Researcher: The target is a SnoaL-like domain-containing protein from Paraburkholderia, possibly just one domain of it: MNDRQMREVLDAHWRASSAGNLDAEHDIYADGVVCEYPQSGERIVGRSNLQALRGYHPDKPSGFGVRRIQGSGNLWVTEYTIDYKTQTALVVSIMEFADGKVVRETQYFSEPFDAPQWRMQWVEARR

The starting nanobody, numbered sequentially along its chain: QVQLQESGGGLVQAGGSLRLSCAASGNISSTSSRGWYRQAPGKEREFVAAIRHRDEINYADSVKGRFTISRDNAKNTVYLQMNSLKPEDTAVYYCASRLLTYWGQGTQVTVSS

Folding the sequences together gives this model.
């Protein structure tokens, strides 16, 4: 699969996530996928486990906002937001592919916070 | 570590009011998001209300117009003003923060007819 075809697969994946279509969202994963959350030290092993976890989440998201998808070959990174009722999550997903399926995903989650004053002289607002 | 402590629950007659508090302590910003969830016996925990770090507010449809969420950043405390209470509002009310990583122990609200 070339990079253009891979990008189409990823675009379809994020559309499924944003629509809340758990079955279509999880089609991209290999059966034995490992998803890691480095911030908590957790691993989720297996596509069925991952789908069950995401379906059980107490705060069902209203949508995903993809900022950009970058990568080539079997390594792809997506920057996006998840709109939860309680808060917006800023998320990075790192996806490693084998045989056209994700075999490893690493996710980092963050909340928005106010820009700190101590560095204001070196920064500008993102546009 | 982060601790969320709910208070203000109790027994109240239908049509009455209660104000719940969620005081946060530890390594958590006073402006971070806070959410209220509730769980009635035999039911799944459900979303009630949330206030985000820029004071954007969401309510569950079942509580809109009756409940008001607010915060006092100086006290690192979020409030849930519950008016026009109904027996179906009876539940344990939980405070949550940081992508539902931290939860309080809950406070019981009982609304009698």
């Amino acid at each position: 699969m070339n990079d253009r075809q891979m990008r189409e697969v990823l675009d379809a994946h994020w559309r499924a996530s944003s629509a809340g279509n758990l079955d279509a969202e999880h089609d991209i994963y290999a059966d034995g996928v490992v998803c890691e959350y480095p911030q908590s030290g957790e691993r989720i092993v297996g596509r069925s486990n991952l789908q069950a976890l995401r379906g059980y989440h107490p705060d069902k998201p209203s949508g995903f906002g993809v900022r950009r998808i970058q990568g080539s070959g079997n390594l792809w990174v997506t920057e996006y937001t998840i709109d939860y009722k309680t808060q917006t999550a800023l998320v990075v997903s790192i996806m490693e592919f084998a045989d056209g399926k994700v075999v490893r995903e690493t996710q980092y989650f963050s909340e928005p916070f106010d820009a700190p004053q101590w560095r204001m002289q070196w920064v500008e607002a993102r546009r | 570590q982060v601790q969320l402590q709910e208070s203000g629950g109790g027994l109240v007659q239908a049509g009455g009011s209660l104000r719940l508090s969620c005081a946060a302590s530890g390594n958590i910003s006073s402006t971070s998001s806070r959410g209220w969830y509730r769980q009635a016996p035999g039911k799944e925990r459900e979303f009630v209300a949330a206030i985000r770090h820029r004071d954007e507010i969401n309510y569950a449809d079942s509580v809109k117009g009756r409940f008001t969420i607010s915060r006092d950043n100086a006290k690192n405390t979020v409030y849930l003003q519950m008016n026009s209470l109904k027996p179906e509002d009876t539940a344990v009310y939980y405070c949550a923060s940081r992508l539902l990583t931290y939860w309080g122990q809950g406070t019981q609200v009982t609304v009698s007819s």

Modeller: All structures and binding effects here are computed, not measured.

Researcher: The binder's His53, in CDR2, rests against target Pro112 and Phe113 and hydrogen-bonds to Asp114. Does phenylalanine in place of His53 leave binding unchanged?

Modeller: No, predicted binding goes up, and this becomes the best design so far. Phe53 lies against the same residues without the hydrogen bond. A nonpolar ring probably suits the proline and phenylalanine surface better.

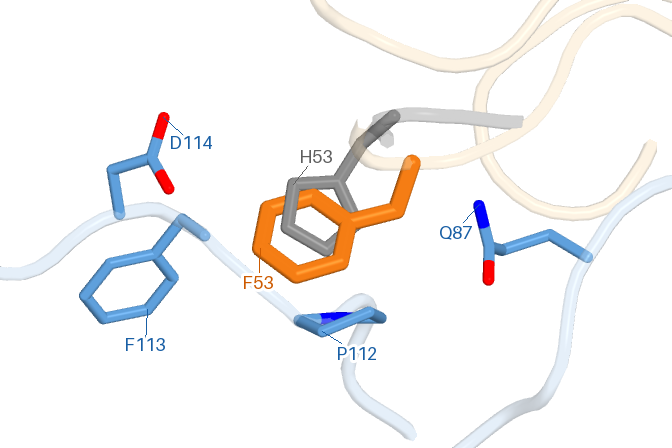
Phenylalanine (orange) in place of His53 (gray), with target Gln87, Pro112, Phe113 and Asp114 (blue). Each close-up shows one of several predicted models, with close polar atoms joined by dashes; the discussion ignores those that don't recur across predictions.

Researcher: Leu100, in CDR3, contacts target Pro58, Asp59 and Thr86. Does glycine in place of Leu100 make a weaker binder?

Modeller: Yes, much weaker in the prediction. Gly100 only grazes Pro58, and hydrogen bonds rearrange elsewhere. Losing the side chain likely leaves a gap between these target loops.

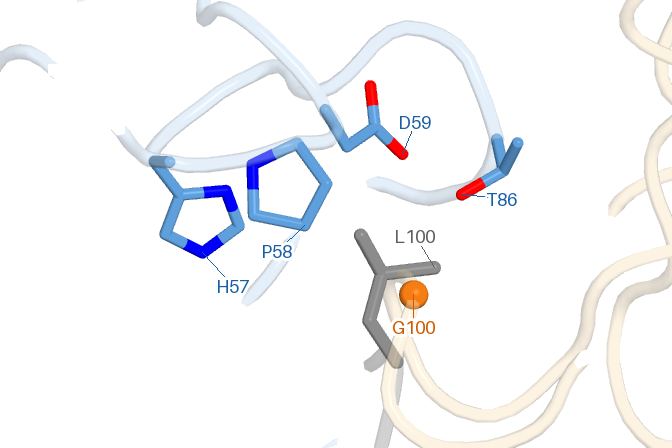
Glycine in place of Leu100, with target His57, Pro58, Asp59 and Thr86.

Researcher: Asn58, in CDR2, hydrogen-bonds to the backbone of target Lys85. Would a variant with arginine in place of Asn58 be preferred?

Modeller: Yes, it is predicted to bind better, so Arg58 joins Phe53. It trades that bond for a salt bridge with target Asp83, which its length and positive charge plausibly favor.

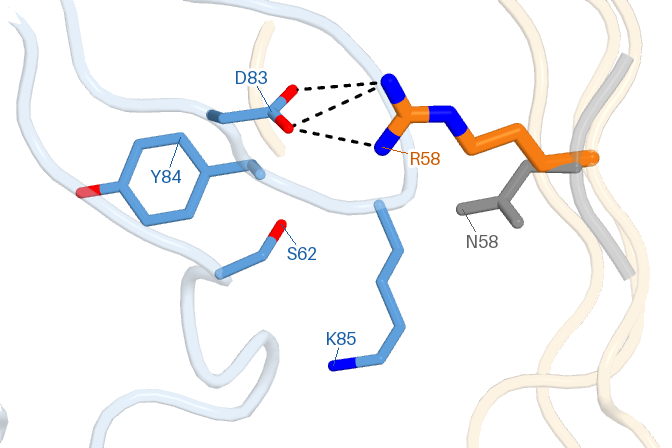
Arginine in place of Asn58, with target Asp83, Tyr84 and Lys85.

Researcher: In CDR2, Ala50 touches target Thr86, while Phe53 covers Pro112, Phe113 and Asp114. What would you anticipate from tyrosine in place of Ala50 plus alanine in place of Phe53?

Modeller: A large predicted decline. The variant cannot be placed reliably on the target, so its contacts are unknown. Tyrosine might crowd Thr86 and alanine removes a ring, but their effects cannot be separated.

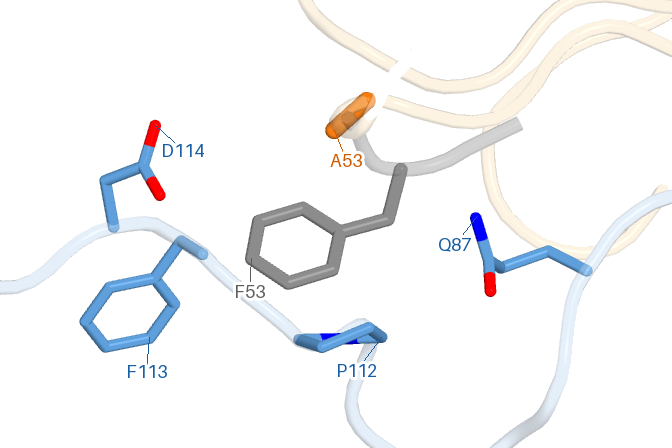
Alanine in place of Phe53, overlaid on the earlier design's pose, with target Gln87, Pro112, Phe113 and Asp114.

Researcher: With Arg58 present, Leu100 still touches target Pro58, Asp59 and Thr86. Does glycine in place of Leu100 now give better affinity than the best design so far?

Modeller: No, far poorer predicted affinity. Gly100 has no lasting contact, and the binder's Tyr37 loses its hydrogen bond to target Thr86. Leucine's bulk seems to matter in both backgrounds.

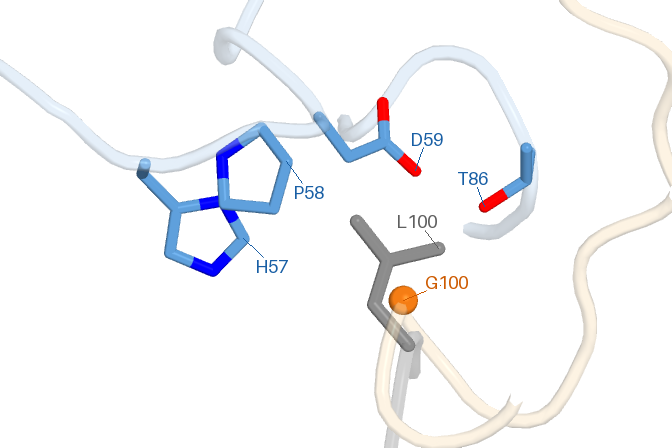
Glycine in place of Leu100 in the Arg58 design, with target His57, Pro58, Asp59 and Thr86.

Researcher: Arg54, in CDR2, forms a salt bridge with target Asp114. What would you expect from leucine in place of Arg54?

Modeller: Expect much weaker binding. Leu54 makes no consistent contact with the target. Shorter and uncharged, it cannot pair with aspartate, which probably explains the loss.

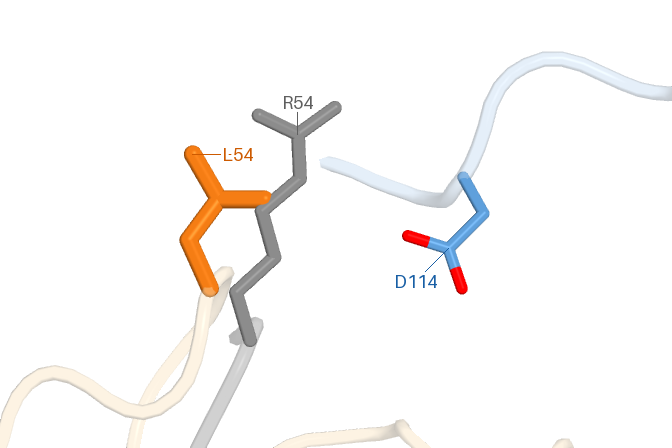
Leucine in place of Arg54, with target Asp114.

Researcher: Arg52, also in CDR2, forms a salt bridge with target Asp83, lies along Thr86 and Gln87, and hydrogen-bonds to Thr88. Does lysine in place of Arg52 leave binding unchanged?

Modeller: No, predicted binding falls sharply. Lys52 keeps the salt bridge and packing, but bonds to the backbone of target Tyr84 instead of Thr88. The binder's Ser33 and Leu99 also let go of target Glu111. Charge alone seems insufficient: arginine's broad, forked tip may be needed to span Asp83 and Thr88.

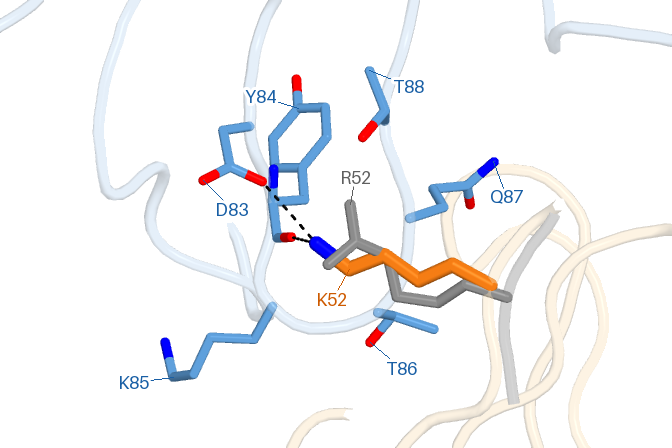
Lysine in place of Arg52, with target Asp83, Tyr84, Thr86, Gln87 and Thr88.

Researcher: Ser32, in CDR1, only brushes target Glu111. Does aspartate in place of Ser32 weaken the binder?

Modeller: No, predicted binding is about the same, and serine stays. Asp32 brings a negative charge near Glu111, but small gains elsewhere, including a hydrogen bond from the binder's Leu99 backbone to that glutamate, may offset the repulsion.

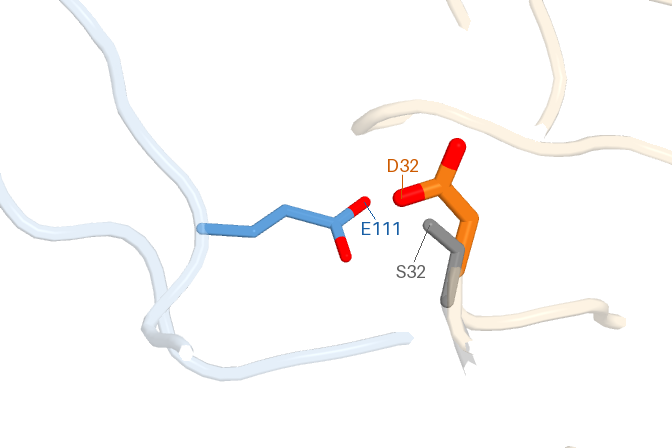
Aspartate in place of Ser32, with target Glu111.

Researcher: In CDR3, Leu99 touches target Gln87, Ala89 and Glu111, and Leu100 touches Pro58, Asp59 and Thr86. Would valine in place of Leu99 with lysine in place of Leu100 be preferred?

Modeller: No, the best design so far is predicted to bind far better. Val99 keeps target Gln87 and Ala89 but exchanges Glu111 for Tyr84, while Lys100 leaves leucine's partners for Phe109. The loop's fit seems disrupted, though neither mutation can be singled out.

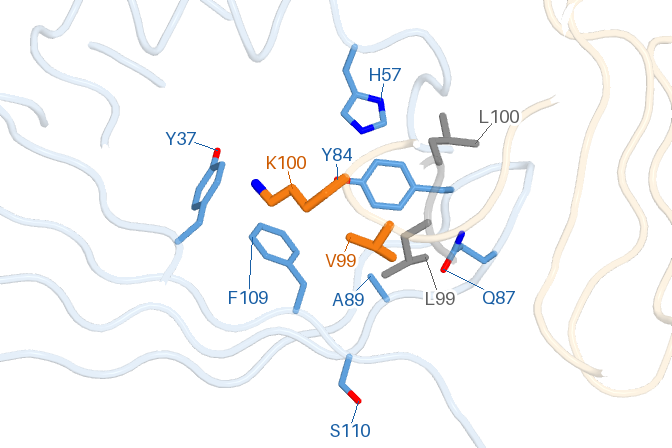
Valine in place of Leu99 and lysine in place of Leu100, with target Tyr84, Gln87, Ala89 and Phe109.

Researcher: Arg54 pairs with target Asp114, whereas Arg98, in CDR3, hardly meets Glu111. What would you anticipate from threonine in place of Arg54 plus serine in place of Arg98?

Modeller: A steep predicted decline. Thr54 has no stable contact, and Ser98 remains marginal. The lost salt bridge is the likely cause, given the result with leucine at 54, but serine may contribute.

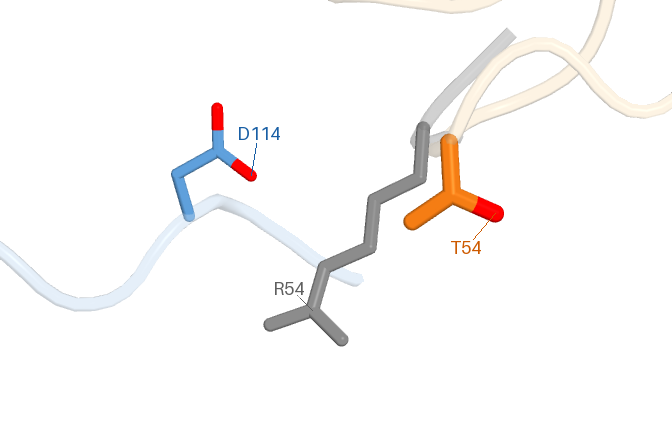
Threonine in place of Arg54, with target Asp114.

Researcher: Ser33, in CDR1, touches target Gln87 and hydrogen-bonds to Glu111, which Arg98 just skims. Does glycine in place of both Ser33 and Arg98 give better affinity?

Modeller: Yes, better predicted affinity, and both glycines are carried forward. Gly33 bonds to target Glu111 through its backbone, Gly98 makes only faint contacts, and the binder's Leu99 gains target Phe109 and Ser110. Removing side chains may let the loops settle closer, but the credit belongs to the pair.

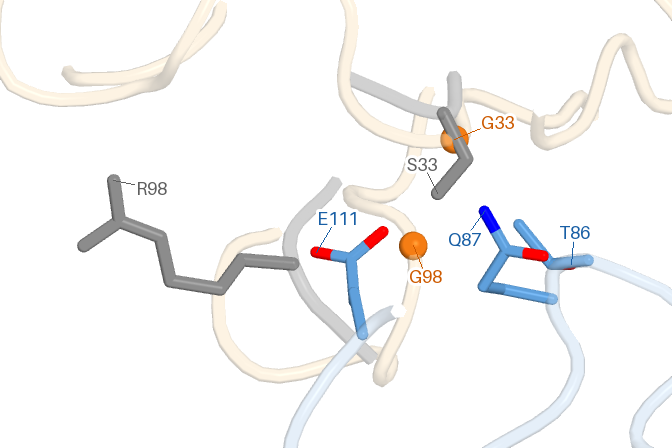
Glycine in place of Ser33 and Arg98, with target Thr86, Gln87 and Glu111.

Researcher: In this design, Ser32 still scarcely touches target Glu111. What would you expect from aspartate in place of Ser32 now?

Modeller: Expect roughly unchanged binding, so serine remains. Asp32 now contacts Glu111 despite their like charges. The position may be exposed enough for water to soften the repulsion.

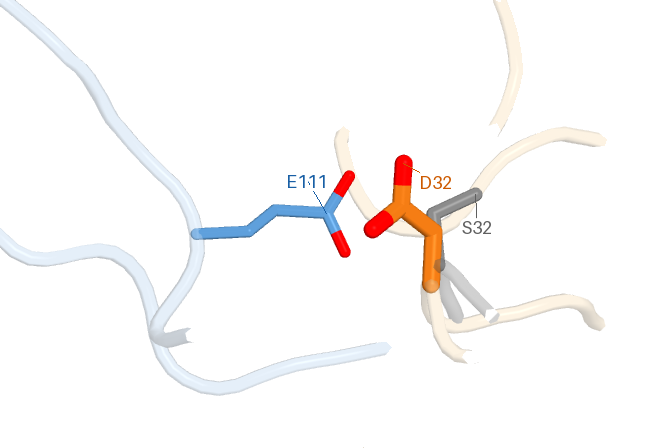
Aspartate in place of Ser32 in the Gly33 and Gly98 design, with target Glu111.

Researcher: Phe53 sits against target Pro112, Phe113 and Asp114. Does methionine in place of Phe53 leave binding unchanged?

Modeller: No, predicted binding goes down. Met53 touches the same residues, so its contacts alone don't explain this, although the binder's Leu99 loses target Gln87. A flat, rigid ring may fit better than a flexible chain.

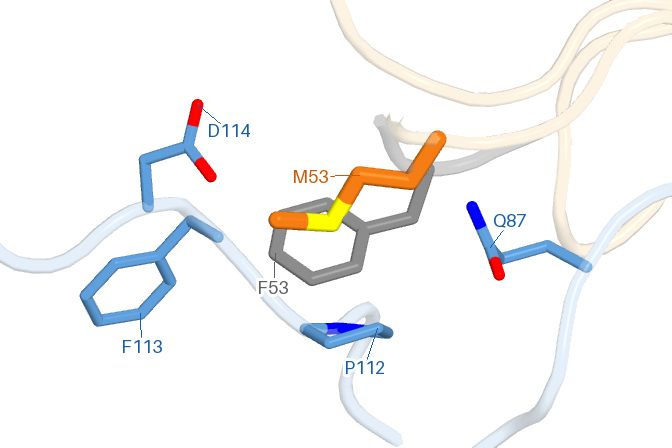
Methionine in place of Phe53, with target Gln87, Pro112, Phe113 and Asp114.

Researcher: Arg34, in CDR1, grazes target Thr86, and Arg58 pairs with Asp83. Does serine in place of Arg34 with tyrosine in place of Arg58 make a weaker binder?

Modeller: Yes, far weaker by prediction. Ser34 stays at the fringe of Thr86, and Tyr58 leans on target Lys85, with no salt bridge to Asp83. That loss is a plausible cause, but the mutation at 34 could also matter.

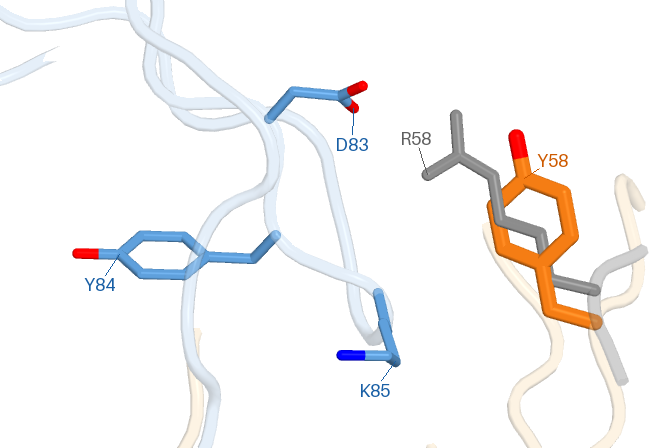
Tyrosine in place of Arg58, with target Asp83, Tyr84 and Lys85.

Researcher: Gly35, in CDR1, hardly touches target Thr86. Would leucine in place of Gly35 be preferred?

Modeller: No, the best design so far has much stronger predicted binding. Leu35 does reach Thr86, but the binder's Ala50 loses contact with it. The binder's Tyr37 also swaps its hydrogen bonds to target Asp59 and Thr86 for ones to the Pro58 and Asp59 backbone. The added bulk probably displaces a snug arrangement.

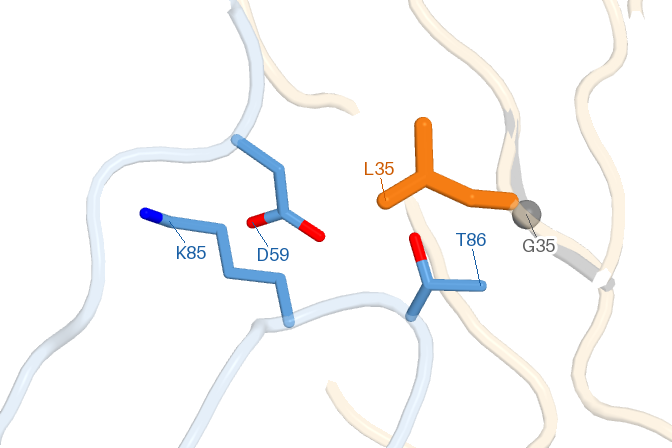
Leucine in place of Gly35, with target Asp59, Lys85 and Thr86.

Researcher: Leu99 now contacts target Gln87, Ala89, Phe109, Ser110 and Glu111. What would you anticipate from lysine in place of Leu99?

Modeller: A large predicted decline. Lys99 retains only Glu111, and the binder's Gly33 loses its bond to that residue. A charged tip likely suits the nonpolar Ala89 and Phe109 poorly, even with glutamate nearby.

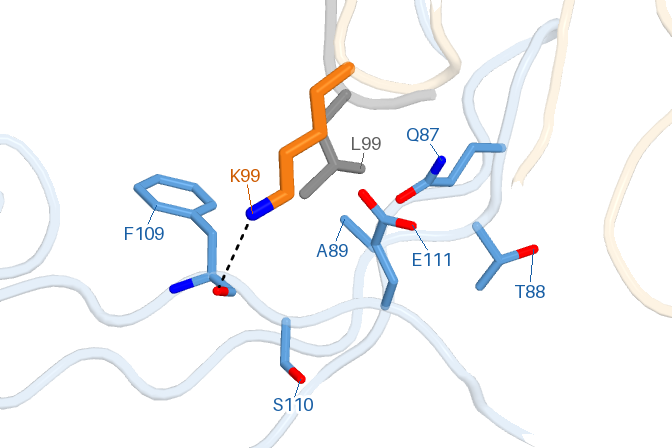
Lysine in place of Leu99, with target Gln87, Ala89, Phe109, Ser110 and Glu111.

Researcher: Which design is best overall?

Modeller: The one carrying Gly33, Phe53, Arg58 and Gly98. It is predicted to bind far better than the start, with a confidently modelled interface.

Its sequence is: QVQLQESGGGLVQAGGSLRLSCAASGNISSTSGRGWYRQAPGKEREFVAAIRFRDEIRYADSVKGRFTISRDNAKNTVYLQMNSLKPEDTAVYYCASGLLTYWGQGTQVTVSS

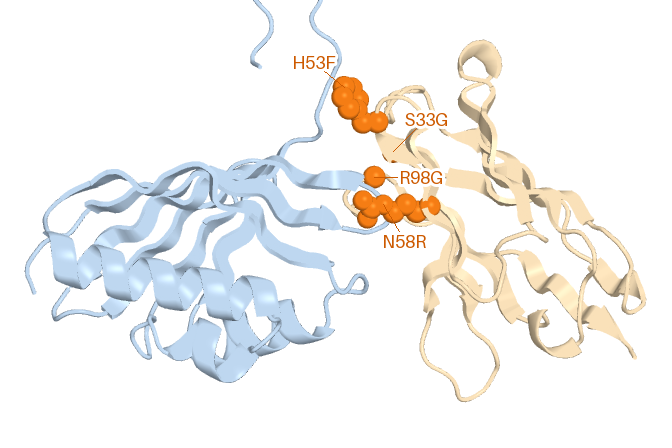
The whole final complex, with the target pale blue, the binder pale orange and side chains that differ from the start as orange spheres.

Researcher: What does this target want from a binder?

Modeller: The predictions favor arginines in CDR2: Arg52 and Arg58 facing target Asp83, and Arg54 facing Asp114. They also favor well-fitted nonpolar side chains, with Phe53 on target Pro112 and Phe113, Leu99 on Ala89 and Phe109, and Leu100 by Pro58 and Thr86. The framework adds Tyr37, hydrogen-bonded to target Asp59 and Thr86, Phe47 against Lys85, and Trp103 against Pro58. Glycines at binder positions 33 and 98 are favored together, and position 32 tolerates aspartate.

They disfavor bulk at binder position 35, removing the charge at 54 or the side chain at 100, and methionine at 53. Lysine is disfavored at 99 and even at 52, where it preserves the charge, which suggests that this target rewards shape as well as charge.